Mutations in a minibinder against a GAF domain-containing protein

The target is a GAF domain-containing protein from Hyphomicrobiales, or possibly one domain of it: MIAQDVQDFLDVVTKATTETAIFSALEEHSARLHDHLLFTCLRFDYDGLVMSRLYSNREDVSPTGGSKPLPSSAWADRLILEGRSYVGRSRQDLKDVFFDHEALWAIGCESVMNIPVRWLDRTVGTINILGRAAQFEEETASRFSVCAQLAVPLFLKTA

The starting design is a 63-residue minibinder: RRRTKEELKRIFKLRRLLAKKLKKKDDDDDDDDDELLAEYSSDEIDFALEKVKKNGNGFKAQV

This is the structural model for those sequences.
């Protein structure tokens, strides 16, 4: 028996004609597990060593598009090299990790869950869920991960 | 030609090392850093240095 919220997302994946419809449904699925202030998705390009934002629920704060260098920090070791999720619990955690932390603070974000999207032993992108201080636990990521992995094609470059 | 995990580690390590050297602290010990840099080719160093000089955020992440 498949949980109804997972089945609802799967139905969108099979019928949608745009990537945005799938990203929006992924955000709705995430919201049933946790409230959030910001939800974004990034693709990682290892040829150019850059990341690009594919989806944002707050274009005024974190617009889609762009091309920024992949990070080379402890966070990058965790997400890119080890394929492990990250949970930041405070305003200071956001400052330590993210160069865009001031924009995040401006809309009330004080915590984050970065979920690596995994394909063929490579982190092809991240799903990033931000909220209030100490809002997220690592255990939540496993329940979300089924739908995150159904979304893998959104994060792959076309050959 | 997919980059391997080891190649990515090498690139990230070099970028961090070069960012450290560009900070130019008075009490910094450049001898240890110079030994670590000897493990890299001049092409690798030139490419990474160009990226480090153009990146003012110190290679932090974004969401």
């Amino acid at each position: 028996m498949i949980a109804q919220d997972v089945q609802d997302f799967l139905d969108v994946v099979t019928k949608a004609t745009t990537e945005t419809a799938i990203f929006s449904a992924l955000e709705e699925h995430s919201a049933r597990l946790h409230d959030h202030l910001l939800f974004t998705c990034l693709r990682f390009d290892y040829d150019g060593l850059v990341m690009s934002r594919l989806y944002s629920n707050r274009e005024d704060v974190s617009p889609t598009g762009g091309s920024k260098p992949l990070p080379s920090s402890a966070w990058a070791d965790r997400l890119i090299l080890e394929g492990r999720s990250y949970v930041g619990r405070s305003r200071q955690d956001l400052k330590d990790v993210f160069f865009d932390h001031e924009a995040l603070w401006a809309i009330g974000c004080e915590s984050v869950m970065n979920i690596p999207v995994r394909w063929l032993d490579r982190t092809v992108g991240t799903i990033n869920i931000l909220g209030r201080a100490a809002q997220f636990e690592e255990e939540t990521a496993s329940r979300f991960s089924v739908c995150a992995q159904l979304a893998v094609p959104l994060f792959l470059k076309t050959a | 030609r997919r980059r391997t995990k080891e190649e990515l580690k090498r690139i990230f390590k070099l970028r961090r090392l070069l960012a450290k050297k560009l900070k130019k602290k008075d009490d910094d010990d450049d001898d240890d850093d110079d030994e670590l840099l000897a493990e890299y080719s001049s092409d690798e160093i030139d490419f990474a240095l160009e990226k480090v000089k153009k990146n003012g955020n110190g290679f932090k992440a974004q969401v």

The binder's N-terminal loop and first helix lie against target Tyr46, Leu49, Ser72, Leu81 and Arg122. Its C-terminal tail runs between two target loops, around Pro71 and Phe99, and ends with binder Val63 among the target's hydrophobic Phe98, Leu104 and Leu130. All structures and effects here are computed predictions, with no laboratory measurement behind them.

The first variant carries Ala61Glu in the tail, where alanine touches target Pro71, Trp75 and Phe98 and pairs its backbone with Val97 and Phe99. The mutation is predicted to impair binding. Glutamate keeps these contacts and hydrogen bonds to target Ser73, but binder Phe59 loses its backbone bond to target Ser72. A larger, charged side chain probably fits this nonpolar spot poorly.

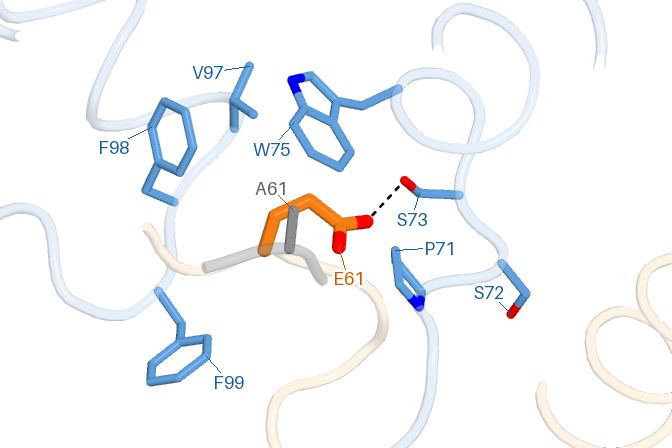
Ala61Glu, with the old side chain gray, the new one orange, and target residues including Pro71, Trp75 and Phe98 blue. Throughout, dashed lines are the polar contacts of just the one model drawn; the text counts only contacts that most of the models share.

Arg2Pro replaces a loop arginine that bonds to the backbone of target Leu120 and lies against target Arg122. Predicted affinity is about the same, and arginine stays. Proline only grazes Arg122, so relief of charge repulsion may offset the lost bond.

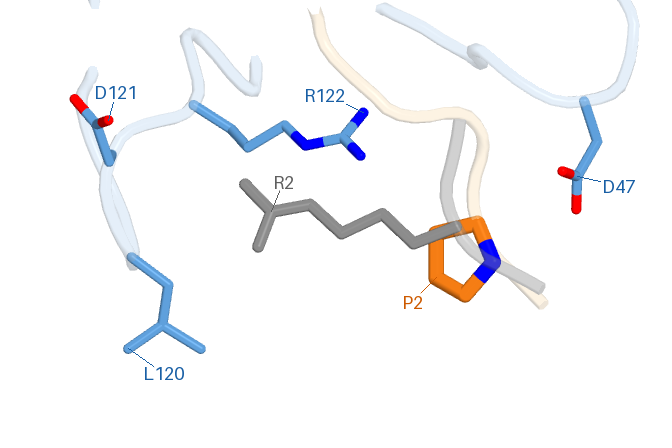
Arg2Pro beside target Leu120 and Arg122.

Lys51Gln alters a third-helix residue with no lasting target contact. Predicted affinity rises, making this the best design so far. Glutamine hydrogen bonds to the backbone of target Gly48 and rests against Leu49, which likely anchors the helix.

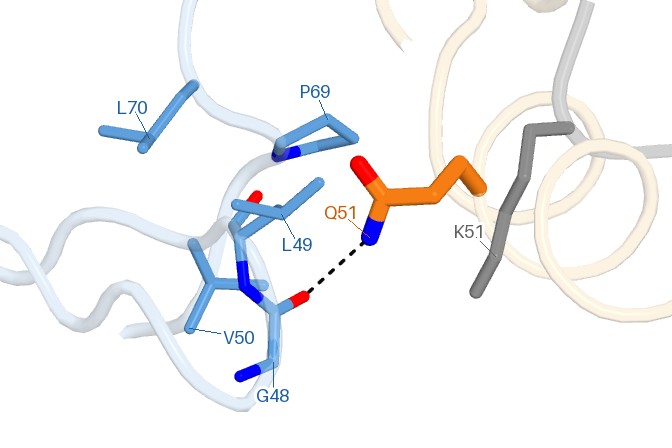
Lys51Gln near target Gly48 and Leu49.

The next variant combines Arg15Leu, Phe59Asn and Gln62Tyr. First-helix Arg15 bonds to the backbone of target Leu70, Phe59 covers target Pro69, Pro71 and Ser72, and Gln62 bonds to target Arg53. This variant is expected to be a weaker binder and is dropped. Both bonds disappear, as do the proline contacts, although the tyrosine reaches target Lys68 and Asp100. No single mutation can be blamed.

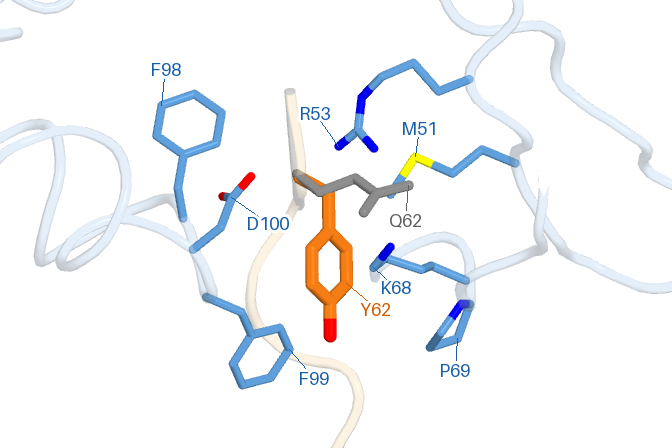
Gln62Tyr among target Met51, Arg53, Lys68 and Asp100.

Phe59Leu changes only the tail residue lying over target Pro69, Pro71 and Ser72. It is predicted to improve binding and is carried forward. Leucine leaves the prolines but keeps the backbone bond to Ser72, while binder Phe12 gains contact with target Ala76 and Leu81. The smaller side chain may let the first helix settle closer.

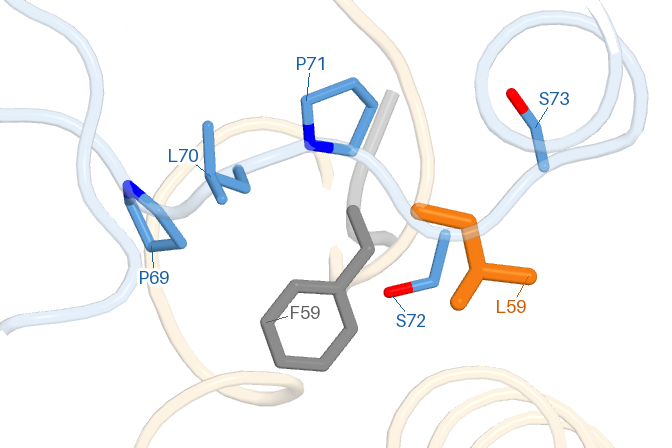
Phe59Leu beside target Pro69, Pro71 and Ser72.

Arg3Tyr, Lys20Arg and Leu59Phe come together. Arg3 bonds to the backbone of target Tyr46 and Asp47, first-helix Lys20 has no steady partner, and Leu59 meets target Ser72. Predicted affinity falls, and none is kept. Tyrosine trades those bonds for contact with the target's Tyr46, binder Arg20 stays unengaged, and binder Phe12 loses target Ala76. Reversing Phe59Leu plausibly contributes.

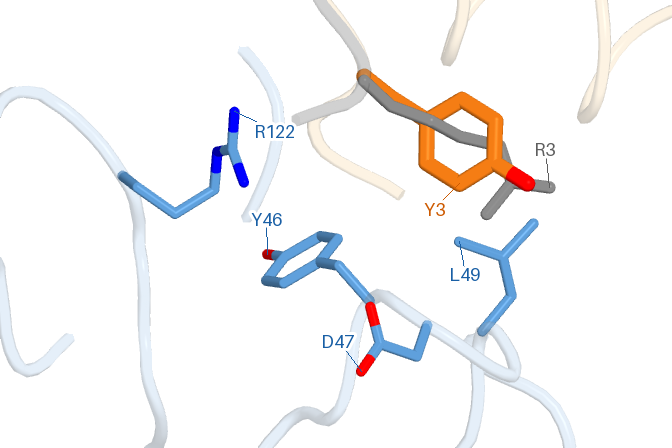
Arg3Tyr with target Tyr46, Asp47, Leu49 and Arg122.

Gln62Glu puts a charge on a tail residue that bonds to target Arg53 and touches Leu42, Met51, Lys68 and Phe99. The predicted effect is neutral, so glutamine remains. Glutamate forms salt bridges with target Arg53 and Lys68, but repulsion from target Asp100 may cancel the benefit.

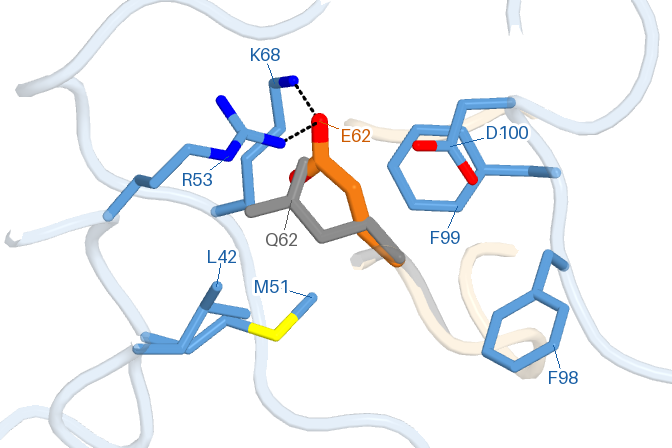
Gln62Glu among target Arg53, Lys68 and Asp100.

Arg3Tyr alone replaces the arginine bonded to target Tyr46 and Asp47. Predicted affinity is essentially unchanged, and the mutation is not adopted. The ring lies against target Tyr46 and Leu49, apparently an even trade for the hydrogen bonds. This points to the other mutations in the earlier Arg3Tyr combination as the source of its loss.

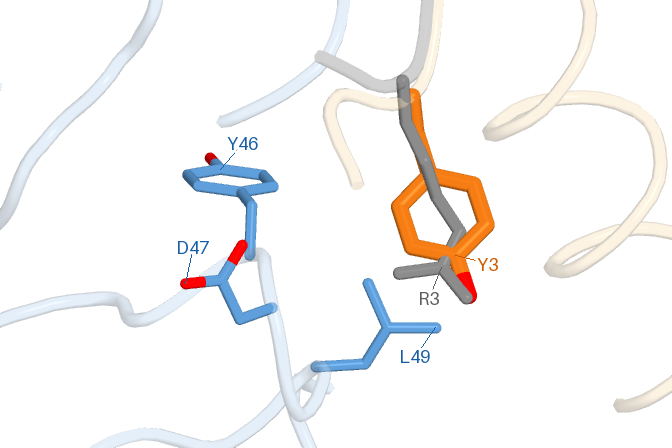
Arg3Tyr beside target Tyr46, Asp47 and Leu49.

Arg15Leu alone changes a residue that now hydrogen bonds to target Ser72 and the Leu70 backbone. Predicted affinity is lower, so arginine stays. Leucine still touches Ser72 but makes neither bond, suggesting that this target loop prefers a polar partner.

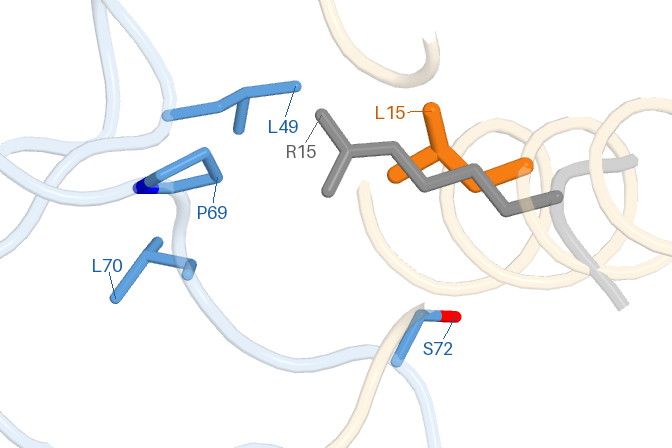
Arg15Leu near target Leu70 and Ser72.

Another variant joins Arg3Phe, Leu8Thr and Arg15Gln. The arginines bond to the target loops at Tyr46 and Ser72, respectively, and first-helix Leu8 touches target Tyr46. It is expected to be a stronger binder and becomes the best design so far. Phenylalanine lies on target Asp47 and Leu49 and pairs its backbone with Tyr46. Threonine meets target Leu49 and Leu81 and bonds to Arg122, while glutamine preserves a bond to target Ser72. The N-terminal region may fit more snugly, but the credit cannot be divided.

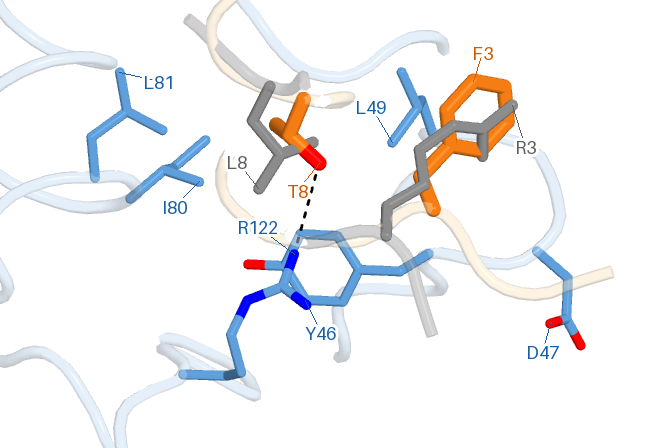
Arg3Phe and Leu8Thr with target Tyr46, Leu49, Leu81 and Arg122.

Arg1His, Gln15Thr and Gln51Tyr follow. Arg1 brushes target Tyr46 and Asp47, Gln15 bonds to target Ser72, and Gln51 bonds to the backbone of target Gly48 and Leu49. The predicted effect is negative, and the set is discarded. Histidine remains peripheral, threonine keeps the Ser72 bond with less contact, and tyrosine bonds to the backbone of target Leu70 instead. Losing the glutamine's hold on Gly48 and Leu49 is one possible cause.

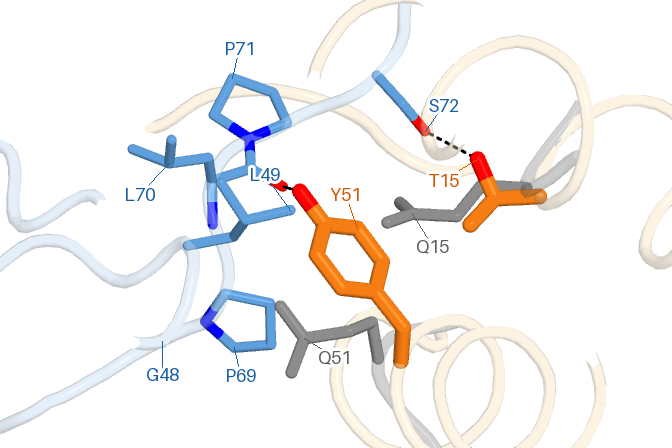
Gln51Tyr and Gln15Thr near target Gly48, Leu49, Leu70 and Ser72.

Arg2Pro, Thr4Ser and Gln62Glu alter both terminal loops, where Arg2 contacts target Tyr46, Thr4 skims target Arg122, and Gln62 touches target Met51 and Phe99. Predicted affinity holds level, and the variant is set aside. Proline and serine make much the same contacts as their predecessors. Glutamate again bridges to target Arg53 and Lys68, perhaps offset by nearby Asp100.

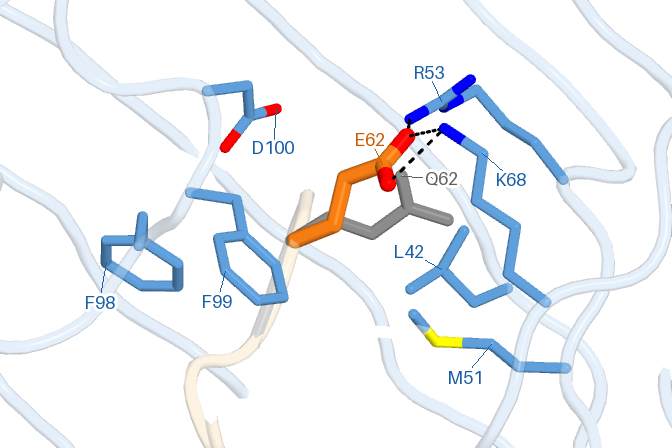
Gln62Glu with target Met51, Arg53, Lys68 and Asp100.

Asp31Glu in the second helix accompanies Lys54Arg and Asn55Met in the third. Asp31 has no regular target contact, Lys54 touches target Pro69, and Asn55 touches target Phe99. Predicted binding is similar, and none is retained. Glutamate stays off the interface, arginine adds a bond to the backbone of target Ser67, and methionine shifts to target Pro69. Gains and losses seem to balance.

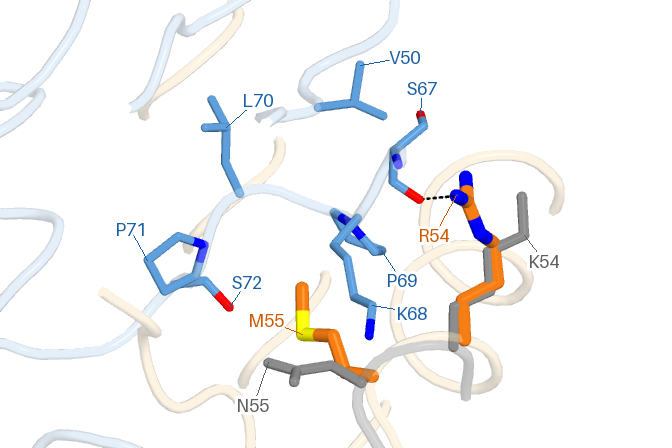
Asn55Met and Lys54Arg beside target Ser67 and Pro69.

Asn55Tyr puts a ring in place of the asparagine next to target Phe99. It is predicted to impair binding and is dropped. Tyrosine moves onto target Lys68 and Pro69. Since the methionine variant also leaves Phe99 without a net penalty, that lost contact alone does not explain the result.

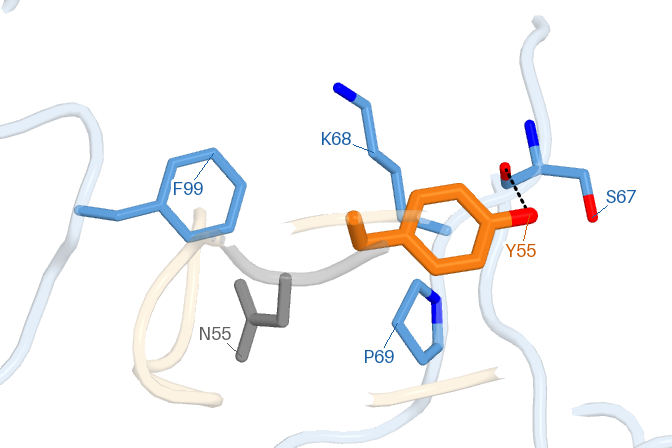
Asn55Tyr near target Lys68, Pro69 and Phe99.

Gln62Glu is tried alone on the best design so far, where glutamine touches target Met51 and Phe99. Predicted affinity is about the same, and glutamine stays. Glutamate keeps both contacts and adds salt bridges to target Arg53 and Lys68. Proximity to target Asp100, or the cost of stripping water from the charges, probably consumes the gain.

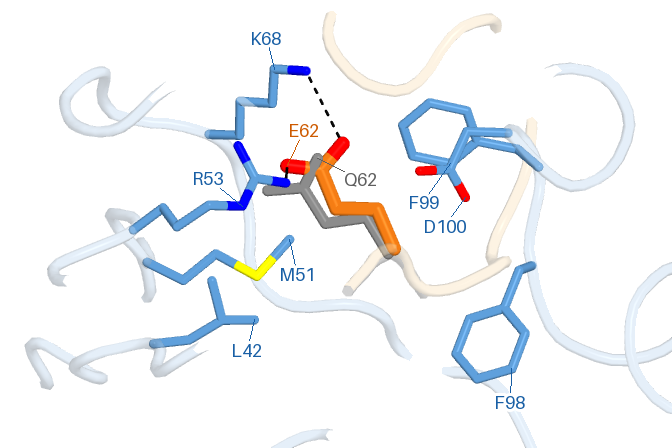
Gln62Glu amid target Arg53, Lys68, Phe99 and Asp100.

Gln51Asn, Leu59Lys and Val63Leu are made together. Gln51 bonds to target Gly48 and Leu49, Leu59 pairs with the backbone of target Ser72, and Val63 nestles among target Phe98, Leu104, Asn128 and Leu130. Predicted affinity falls, and the variant is not kept. The shorter asparagine loses both bonds, lysine loses the backbone pairing, and the terminal leucine exchanges target Leu104 for Trp75. Any of these could contribute.

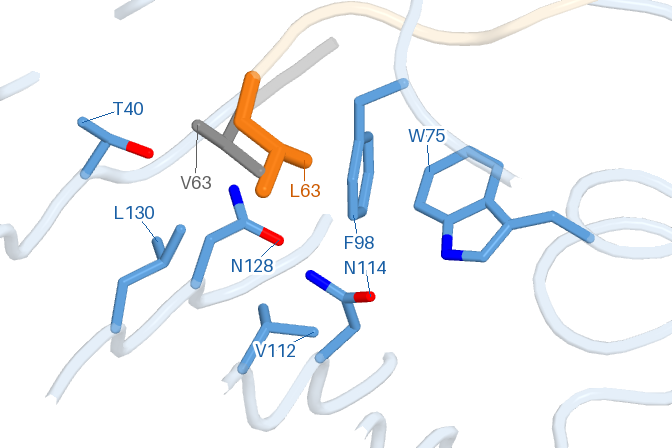
Val63Leu among target Trp75, Phe98, Asn128 and Leu130.

The best design overall carries Arg3Phe, Leu8Thr, Arg15Gln, Lys51Gln and Phe59Leu. Its interface is modelled with confidence, and its predicted affinity is far higher than that of the starting design.

Its sequence is: RRFTKEETKRIFKLQRLLAKKLKKKDDDDDDDDDELLAEYSSDEIDFALEQVKKNGNGLKAQV

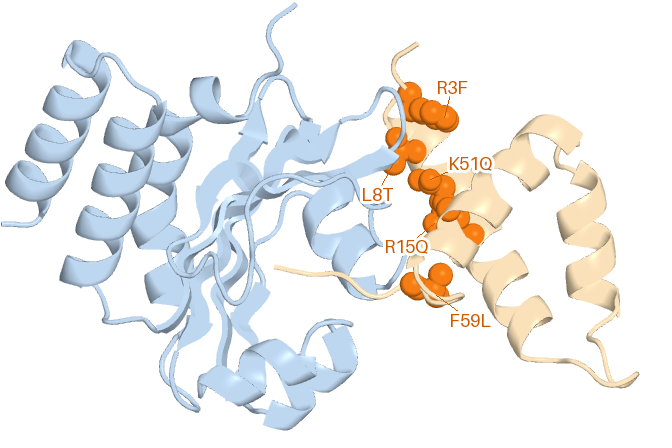
The whole final complex, with the target pale blue, the binder pale orange and side chains that differ from the start as orange spheres.

The predictions favor a binder that covers target Leu49 and Leu81 while hydrogen bonding to the nearby loops. The clearest preferences are glutamine at binder position 51, long enough to reach the backbone of target Gly48 and Leu49, and leucine at 59, with its backbone paired to target Ser72. Binder Phe3, Thr8 and Gln15 are favored as a set, supplying a ring, a small hydroxyl-bearing side chain and a polar partner for Ser72. Binder Phe12 provides a hydrophobic anchor against target Leu70, Ala76, Ile80 and Leu81, though it is never varied.

In the binder's tail, the predictions favor a small Ala61 paired with the backbone of target Val97 and Phe99. Binder Lys60 lies along the same stretch and Val63 occupies a largely hydrophobic pocket, though neither is tested alone. The changes to avoid in the binder are glutamate at 61, leucine at 15 and tyrosine at 55. Glutamate at 62 is tolerated, but its salt bridges in a patch of mixed charge bring no predicted gain.